# Side-chain requirements of a minibinder directed at Vibrio TorD

The target was the Vibrio chaperone protein TorD: MQELKAFNEKRSEIYWWFSSLFAKELTVADLEQYQSPEIRSFLSGLGENPSLKPAIDRVVDALNRQIDREDGQLELSADFCDLFLKSDKESALPYASMYIGTTGLLHDKPANEMDALLEKHSVAVEKGLNEPADHIAIELDLLGNLIIRSNELEQEPHFEAALAEQEAFIRQHILSWGPKFSAKCQTLDKFGFYSAVVSLLVAFLELDCQYLKGE

The starting design was a minibinder of 93 residues: NKSILYGALRVKKLLELRQRRGGGNGDDDENIKKIIEEEKEEYDKVKDEYDVDEEEVEEIIEELEELAKDVDDDEDLKESLKELIEILKELLN

A model of the two together, with the target as the first chain:
Amino acid sequence: MQELKAFNEKRSEIYWWFSSLFAKELTVADLEQYQSPEIRSFLSGLGENPSLKPAIDRVVDALNRQIDREDGQLELSADFCDLFLKSDKESALPYASMYIGTTGLLHDKPANEMDALLEKHSVAVEKGLNEPADHIAIELDLLGNLIIRSNELEQEPHFEAALAEQEAFIRQHILSWGPKFSAKCQTLDKFGFYSAVVSLLVAFLELDCQYLKGE
Amino acid sequence: NKSILYGALRVKKLLELRQRRGGGNGDDDENIKKIIEEEKEEYDKVKDEYDVDEEEVEEIIEELEELAKDVDDDEDLKESLKELIEILKELLN
């Protein structure tokens, strides 16, 4: 139980880290941290897993190439905007509705389902993040909350039910569209930092679902 | 339904990037115009069903009006932005 709770703390931190990368552009201060030994060691640790290593290598390669950019923060902010904020034709819009919805518009059924889940679990969206509830950053934030709250459960059947809920949430609400989102990012992201992050996210979610299923 | 407000926020962020770069280019400006057209279509479909936070709408109108001052180099974009601002003002009725 103690080891399971410690692992859940690490899982929630990783999902919240992913959430932060999709929630907003990186500042100059953020970019300095990504060149720090601490963050580079964290990425290296994730890359020890063979399932994650190809995506980690691409993230690290992009971070190394980022050093050589003349207006690095501006250029990476432009990559974010180009990849995530333009029209559906020009961008990989980071909302489930755009991949598994039926209208071709934001606020389709996946967004309504996420609104209901946020309400059910009493999770508030950060005020500065004015996005539909099926935005990838919001889905990952909710997942992190589900994970850390499961550590408050003392009885084994309740804890096991919470883990099953996490797997179901990942499969139904994130992996249902995550691979399509990743494929579109790979075709559109010329620099390759954000597409590498999305590839890493999908690989991590798949690995996590194997863990949650008991495989 | 918060759909039109999120589109306006995307336009705001793209205009902020445009300003930081010292002006626009043809491809990026066309994308902003496309987003505005999508928001106009969304508004026309659901305009009687909006429940909006008036303070949020007022804030984004002010921000878009300020950003619009720097769009003199593309008259079509400037006109599209005025149309978006007018739609947002109608939400305050």

The site on TorD combined a helical surface (L74, S77, A78, C81, D82, F84 and L85) with the charged, polar loop that followed it, K86 to E90. Other target loops contributed E25, L93, Y95, L105 to H107 and N130 to P132. The binder faced this surface with its first and second helices.

All effects described here were computed from the interfaces of predicted structures, and neither structures nor outcomes were measured. Each candidate carried one substitution in the binder and was compared with its parent, the best design up to that point.

## 1. D28S

Predicted affinity fell with D28S, in helix 2, and the substitution was not kept. Binder D28 had formed a salt bridge with target K86 while lying close to the like charge of target D82. Serine removed the charge behind both interactions, and the candidate could not be placed confidently on TorD. The salt bridge may have been worth more than relief from the repulsion.

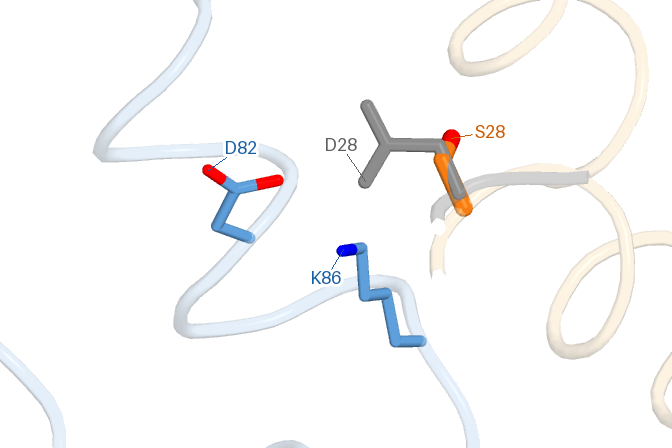
D28S beside target D82 and K86, with the old side chain in gray, the new one in orange and target residues in blue. Throughout, dashed lines are the polar contacts of just the one model drawn; some don't hold up in repeat predictions, and the text doesn't count them.

## 2. Y6K

The helix 1 candidate Y6K scored far below the parent and was discarded. The tyrosine had rested against target E131 and P132. Although lysine might in principle pair with that glutamate, no reliable binding arrangement emerged, suggesting that a flexible, charged chain could not replace the ring's packing surface.

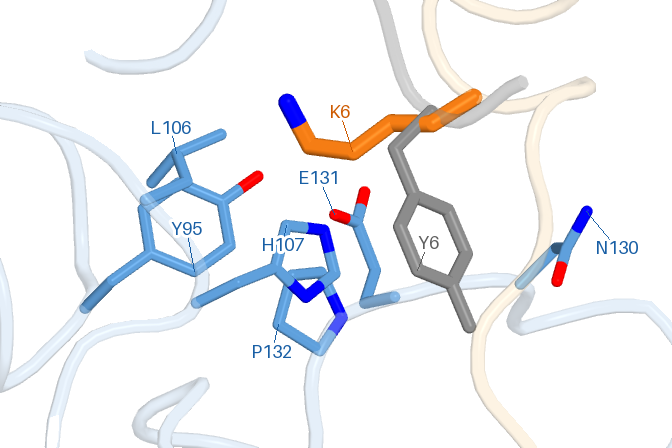
Y6K with target H107, N130, E131 and P132.

## 3. R10E

R10E, in helix 1, was expected to reduce affinity greatly, so the parent stood. The arginine had donated hydrogen bonds to the backbone of target L85 and K86 and lain against the former. The modelled complex became uncertain with glutamate, which is shorter and, when charged, cannot donate to backbone carbonyls.

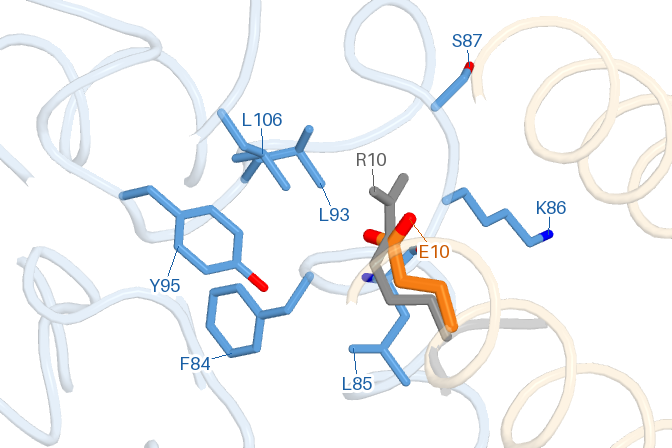
R10E laid onto the parent's pose, with target L85, K86 and L93.

## 4. R10Q

With R10Q, predicted affinity also fell sharply, and arginine was retained. Glutamine is neutral and can donate hydrogen bonds, yet it gave no dependable pose. Charge reversal alone was therefore unlikely to explain the glutamate result. Engaging the backbone around target L85 probably depended on arginine's length or its guanidinium group.

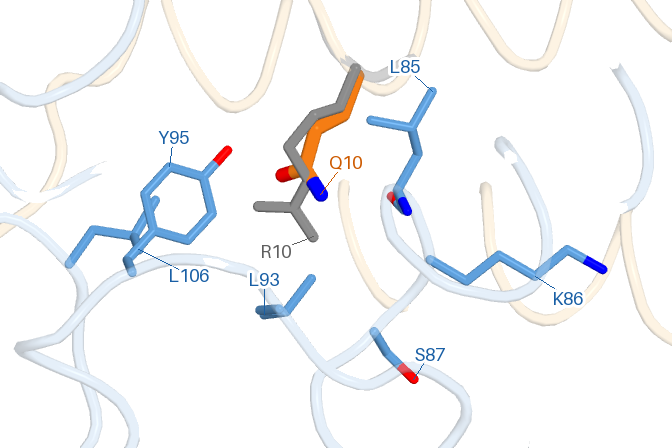
R10Q superimposed on the parent's pose, near target L85, K86 and S87.

## 5. N31H

N31H, in helix 2, scored below the parent and was set aside. The asparagine had packed against target K86, whereas the histidine candidate had no trustworthy placement. Its bulkier ring may have fitted poorly beside the target loop.

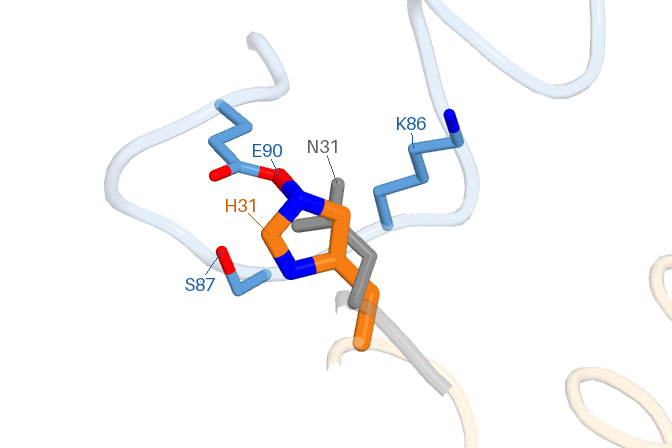
N31H with target K86, S87 and E90.

## 6. Y6M

A large fall in predicted affinity followed Y6M, which was not carried forward. Methionine offered a hydrophobic replacement for the tyrosine lying on target E131 and P132, but the binding mode was left unresolved. Together with Y6K, this suggested that the position depended on something more specific to tyrosine, plausibly a flat aromatic face against proline.

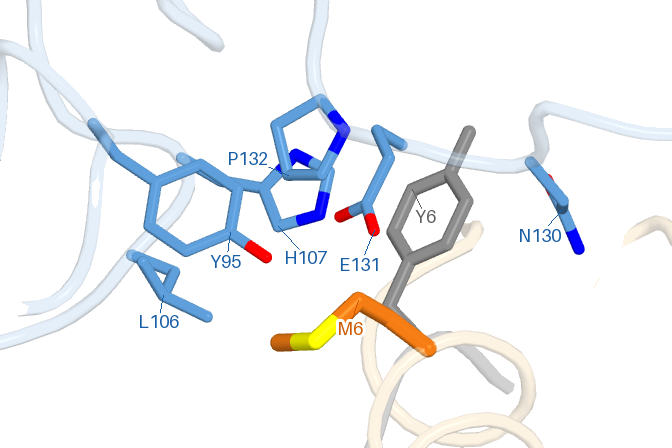
Y6M near target H107, N130, E131 and P132.

## 7. N31S

Predicted affinity rose greatly with N31S, and this candidate became the parent. Serine preserved the packing against target K86 and added a hydrogen bond to target E90. A hydroxyl is a good donor to a carboxylate, and the short side chain probably presented it without crowding the loop, as histidine may have done.

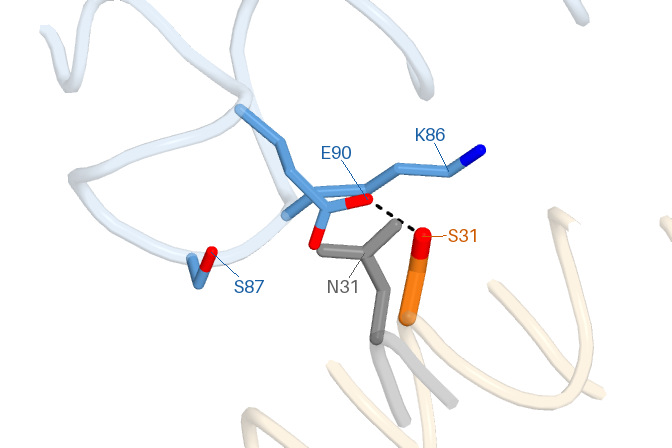
N31S beside target K86, S87 and E90.

## 8. L17F

L17F, in helix 1, was expected to enhance affinity and was carried forward with N31S. Leucine had touched target A78 and C81, and phenylalanine extended that contact to target L74 and S77. The broader ring appeared to cover more of this largely nonpolar helical face. Elsewhere, binder E42 regained a contact with target L105 seen in the starting design.

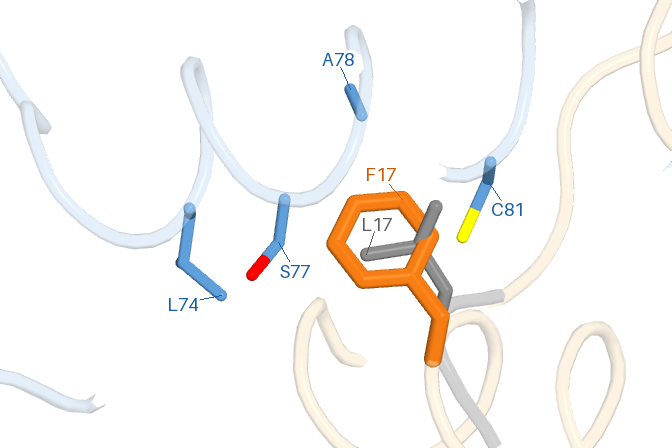
L17F with target L74, S77, A78 and C81.

## 9. E38Y

E38Y, in helix 2, left predicted affinity essentially unchanged and was not adopted. The glutamate had only grazed target S87. Tyrosine reached target L105 instead, while binder K34 lost its packing against target S87. The new hydrophobic contact may simply have offset that loss.

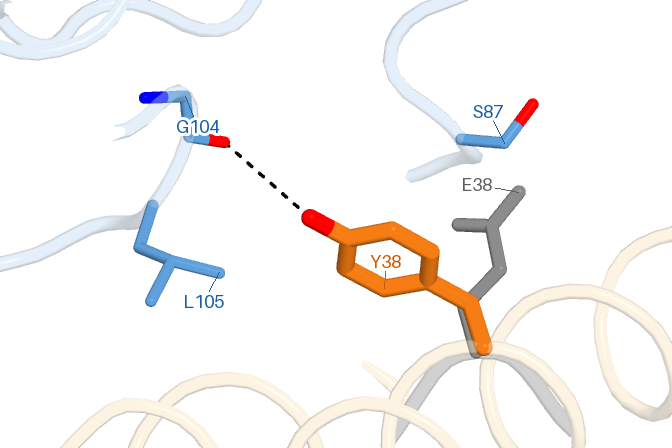
E38Y with target S87, G104 and L105.

## 10. F17V

The F17V candidate scored far below the parent, so phenylalanine stayed. Valine retained contact with target A78 but no longer reached target L74, S77 or C81. Binder R20 exchanged its salt bridge with target E25 for a hydrogen bond to target Q73, and binder E42 left target L105. Although binder R20 and R21 now lay against target L74, they apparently could not compensate for the missing ring. Across valine, leucine and phenylalanine, predicted affinity followed coverage of the target helix.

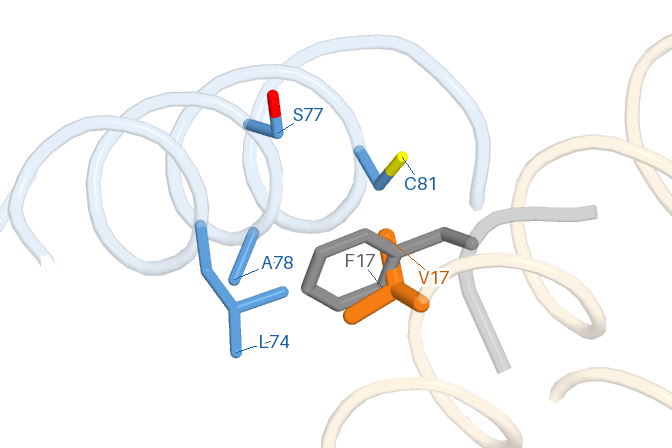
F17V beside target L74, S77, A78 and C81.

## 11. K13L

Predicted affinity fell steeply with K13L, in helix 1, and the parent was kept. There the lysine had both packed against target L85 and formed a salt bridge with target E131. Leucine could offer only packing, and its complex was not predicted with confidence, which pointed to a role for the positive charge.

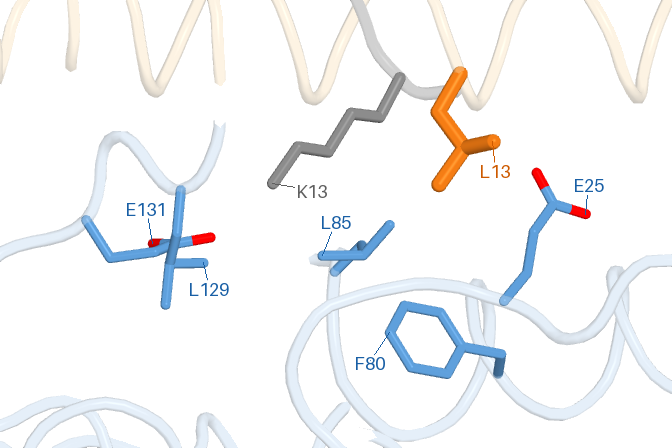
K13L with target E25, F80, L85 and E131.

## 12. R10W

R10W scored far below the parent and was dropped. In this parent, the arginine lay against target L85 and hydrogen-bonded to its backbone. Tryptophan is large and carries a donor of its own, but no convincing pose resulted. Its rigid, neutral ring presumably could not reproduce arginine's approach to the backbone.

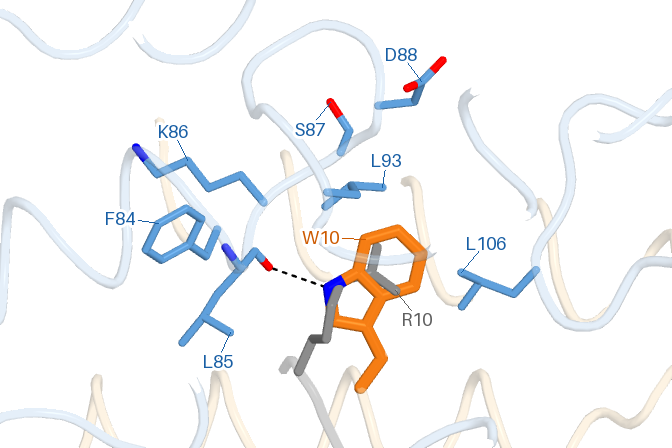
R10W among target F84, L85, K86 and L93.

## 13. S31R

S31R was expected to reduce affinity substantially, and serine remained. The serine had touched target K86 and hydrogen-bonded to target E90. Arginine could in principle pair with that glutamate, yet the binder's placement became uncertain. As with histidine, bulk was a likely cause, perhaps compounded here by repulsion from target K86.

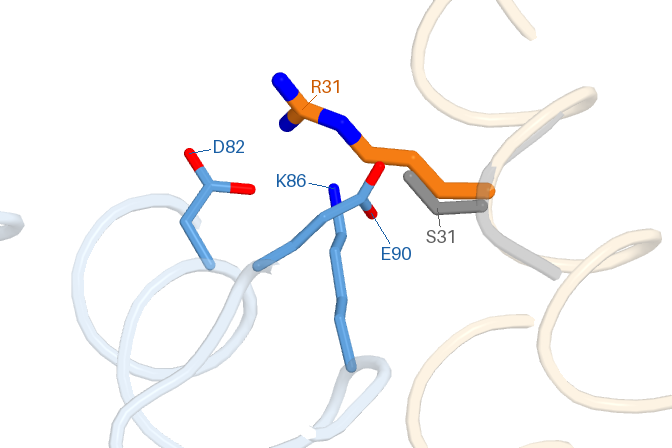
S31R with target D82, K86 and E90.

## 14. R10I

With R10I, predicted affinity fell far below that of the parent, which was retained. Isoleucine might have packed against target L85, but its side chain could not replace the hydrogen bond, and no reliable complex was obtained. Acidic, amide, aromatic and aliphatic replacements had all fared poorly, implying a need for arginine's combination of reach, charge and donors.

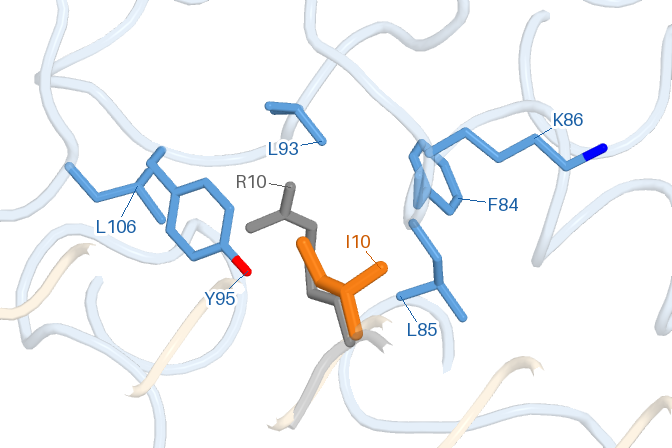
R10I laid onto the parent's pose, with target F84, L85 and L93.

## 15. R20K

R20K, in helix 1, scored below the parent and was not kept. Lysine maintained the salt bridge with target E25 and added packing against target L74, while binder K34 lost contact with target S87. These changes did not clearly explain the decline.

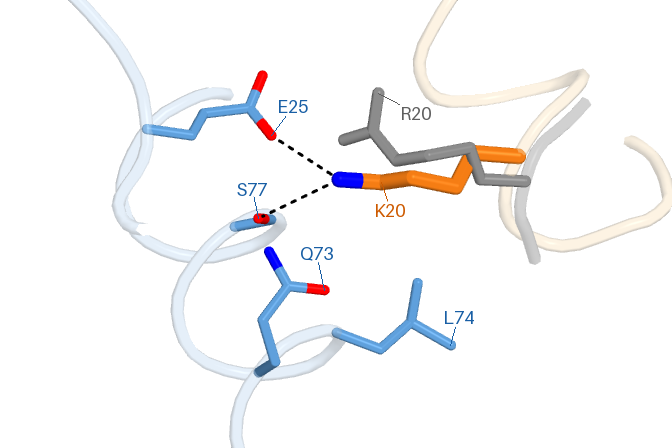
R20K with target E25, Q73, L74 and S77.

## 16. K34R

The helix 2 candidate K34R scored about level with the parent, which stayed in place. Lysine had rested on target S87, near the like charge of target K89, whereas arginine formed a salt bridge with target E90. The exchange looked favorable, but the lost packing and the cost of stripping water from charged groups may have cancelled the benefit.

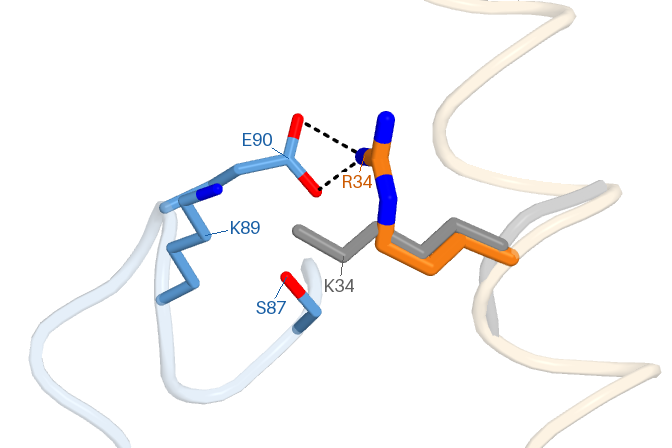
K34R beside target S87, K89 and E90.

## 17. L14E

L14E, in helix 1, brought a large fall in predicted affinity and was rejected. The leucine had nestled against target C81, L85 and K86, and without it the binder had no well-defined placement. A carboxylate was probably costly to bury against this mostly nonpolar patch, even with a lysine nearby.

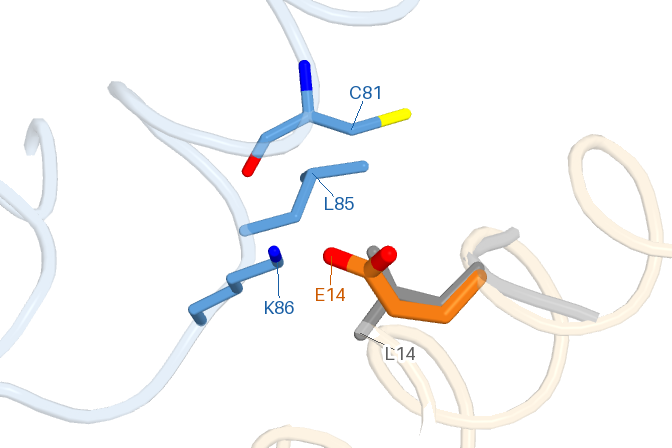
L14E superimposed on the parent's pose, with target C81, L85 and K86.

## 18. I35L

Predicted affinity rose with I35L, in helix 2, and the substitution was kept. Both isomers packed against target K86, but with leucine present, binder E38 also settled against target S87. Moving the side-chain branch away from the backbone may have improved the fit, and leucine generally favors helices more than isoleucine does. The contacts did not distinguish between these explanations.

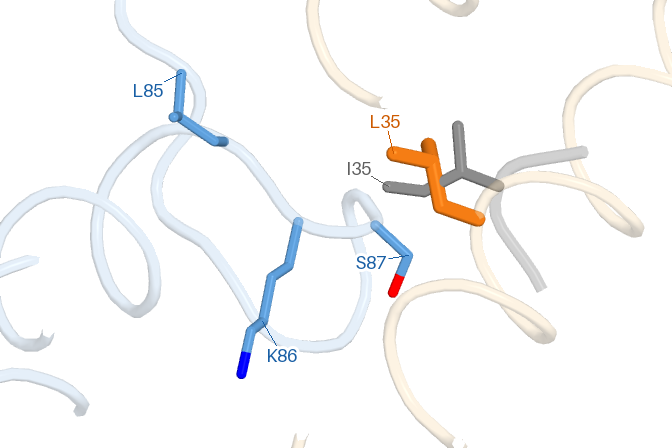
I35L with target L85, K86 and S87.

## What TorD wanted from a binder

The best design combined N31S, L17F and I35L, scored far above the starting design and had a confidently predicted interface.

Its sequence was: NKSILYGALRVKKLLEFRQRRGGGNGDDDESIKKLIEEEKEEYDKVKDEYDVDEEEVEEIIEELEELAKDVDDDEDLKESLKELIEILKELLN

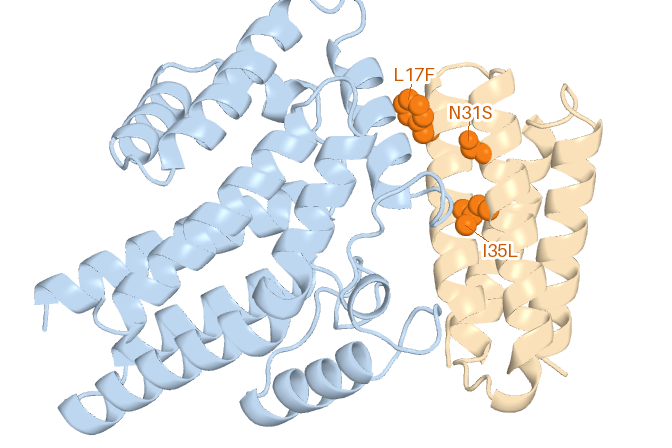
The final complex, with TorD in pale blue, the binder in pale orange and the side chains changed from the start as orange spheres.

On binder helix 1, the predictions favored hydrophobic packing flanked by long, positively charged side chains. Leucine at position 14 and phenylalanine at 17 covered the target surface from L74 to K86, while tyrosine at 6 lay against target H107 and N130 to P132. Arginine at 10 engaged the backbone of target L85, lysine at 13 paired with target E131, and arginine at 20 was preferred to lysine opposite target E25.

On binder helix 2, they favored a close fit around target K86: aspartate at 28 for the salt bridge, leucine at 35 for packing, and a small serine at 31 that also bonded to target E90. New contacts from binder positions 34 and 38 brought no net predicted gain.

The changes to avoid, by these predictions, were replacing binder Y6 or R10, removing the charge at 13 or 28, placing an acid at 14, shrinking the side chain at 17 and adding bulk at 31.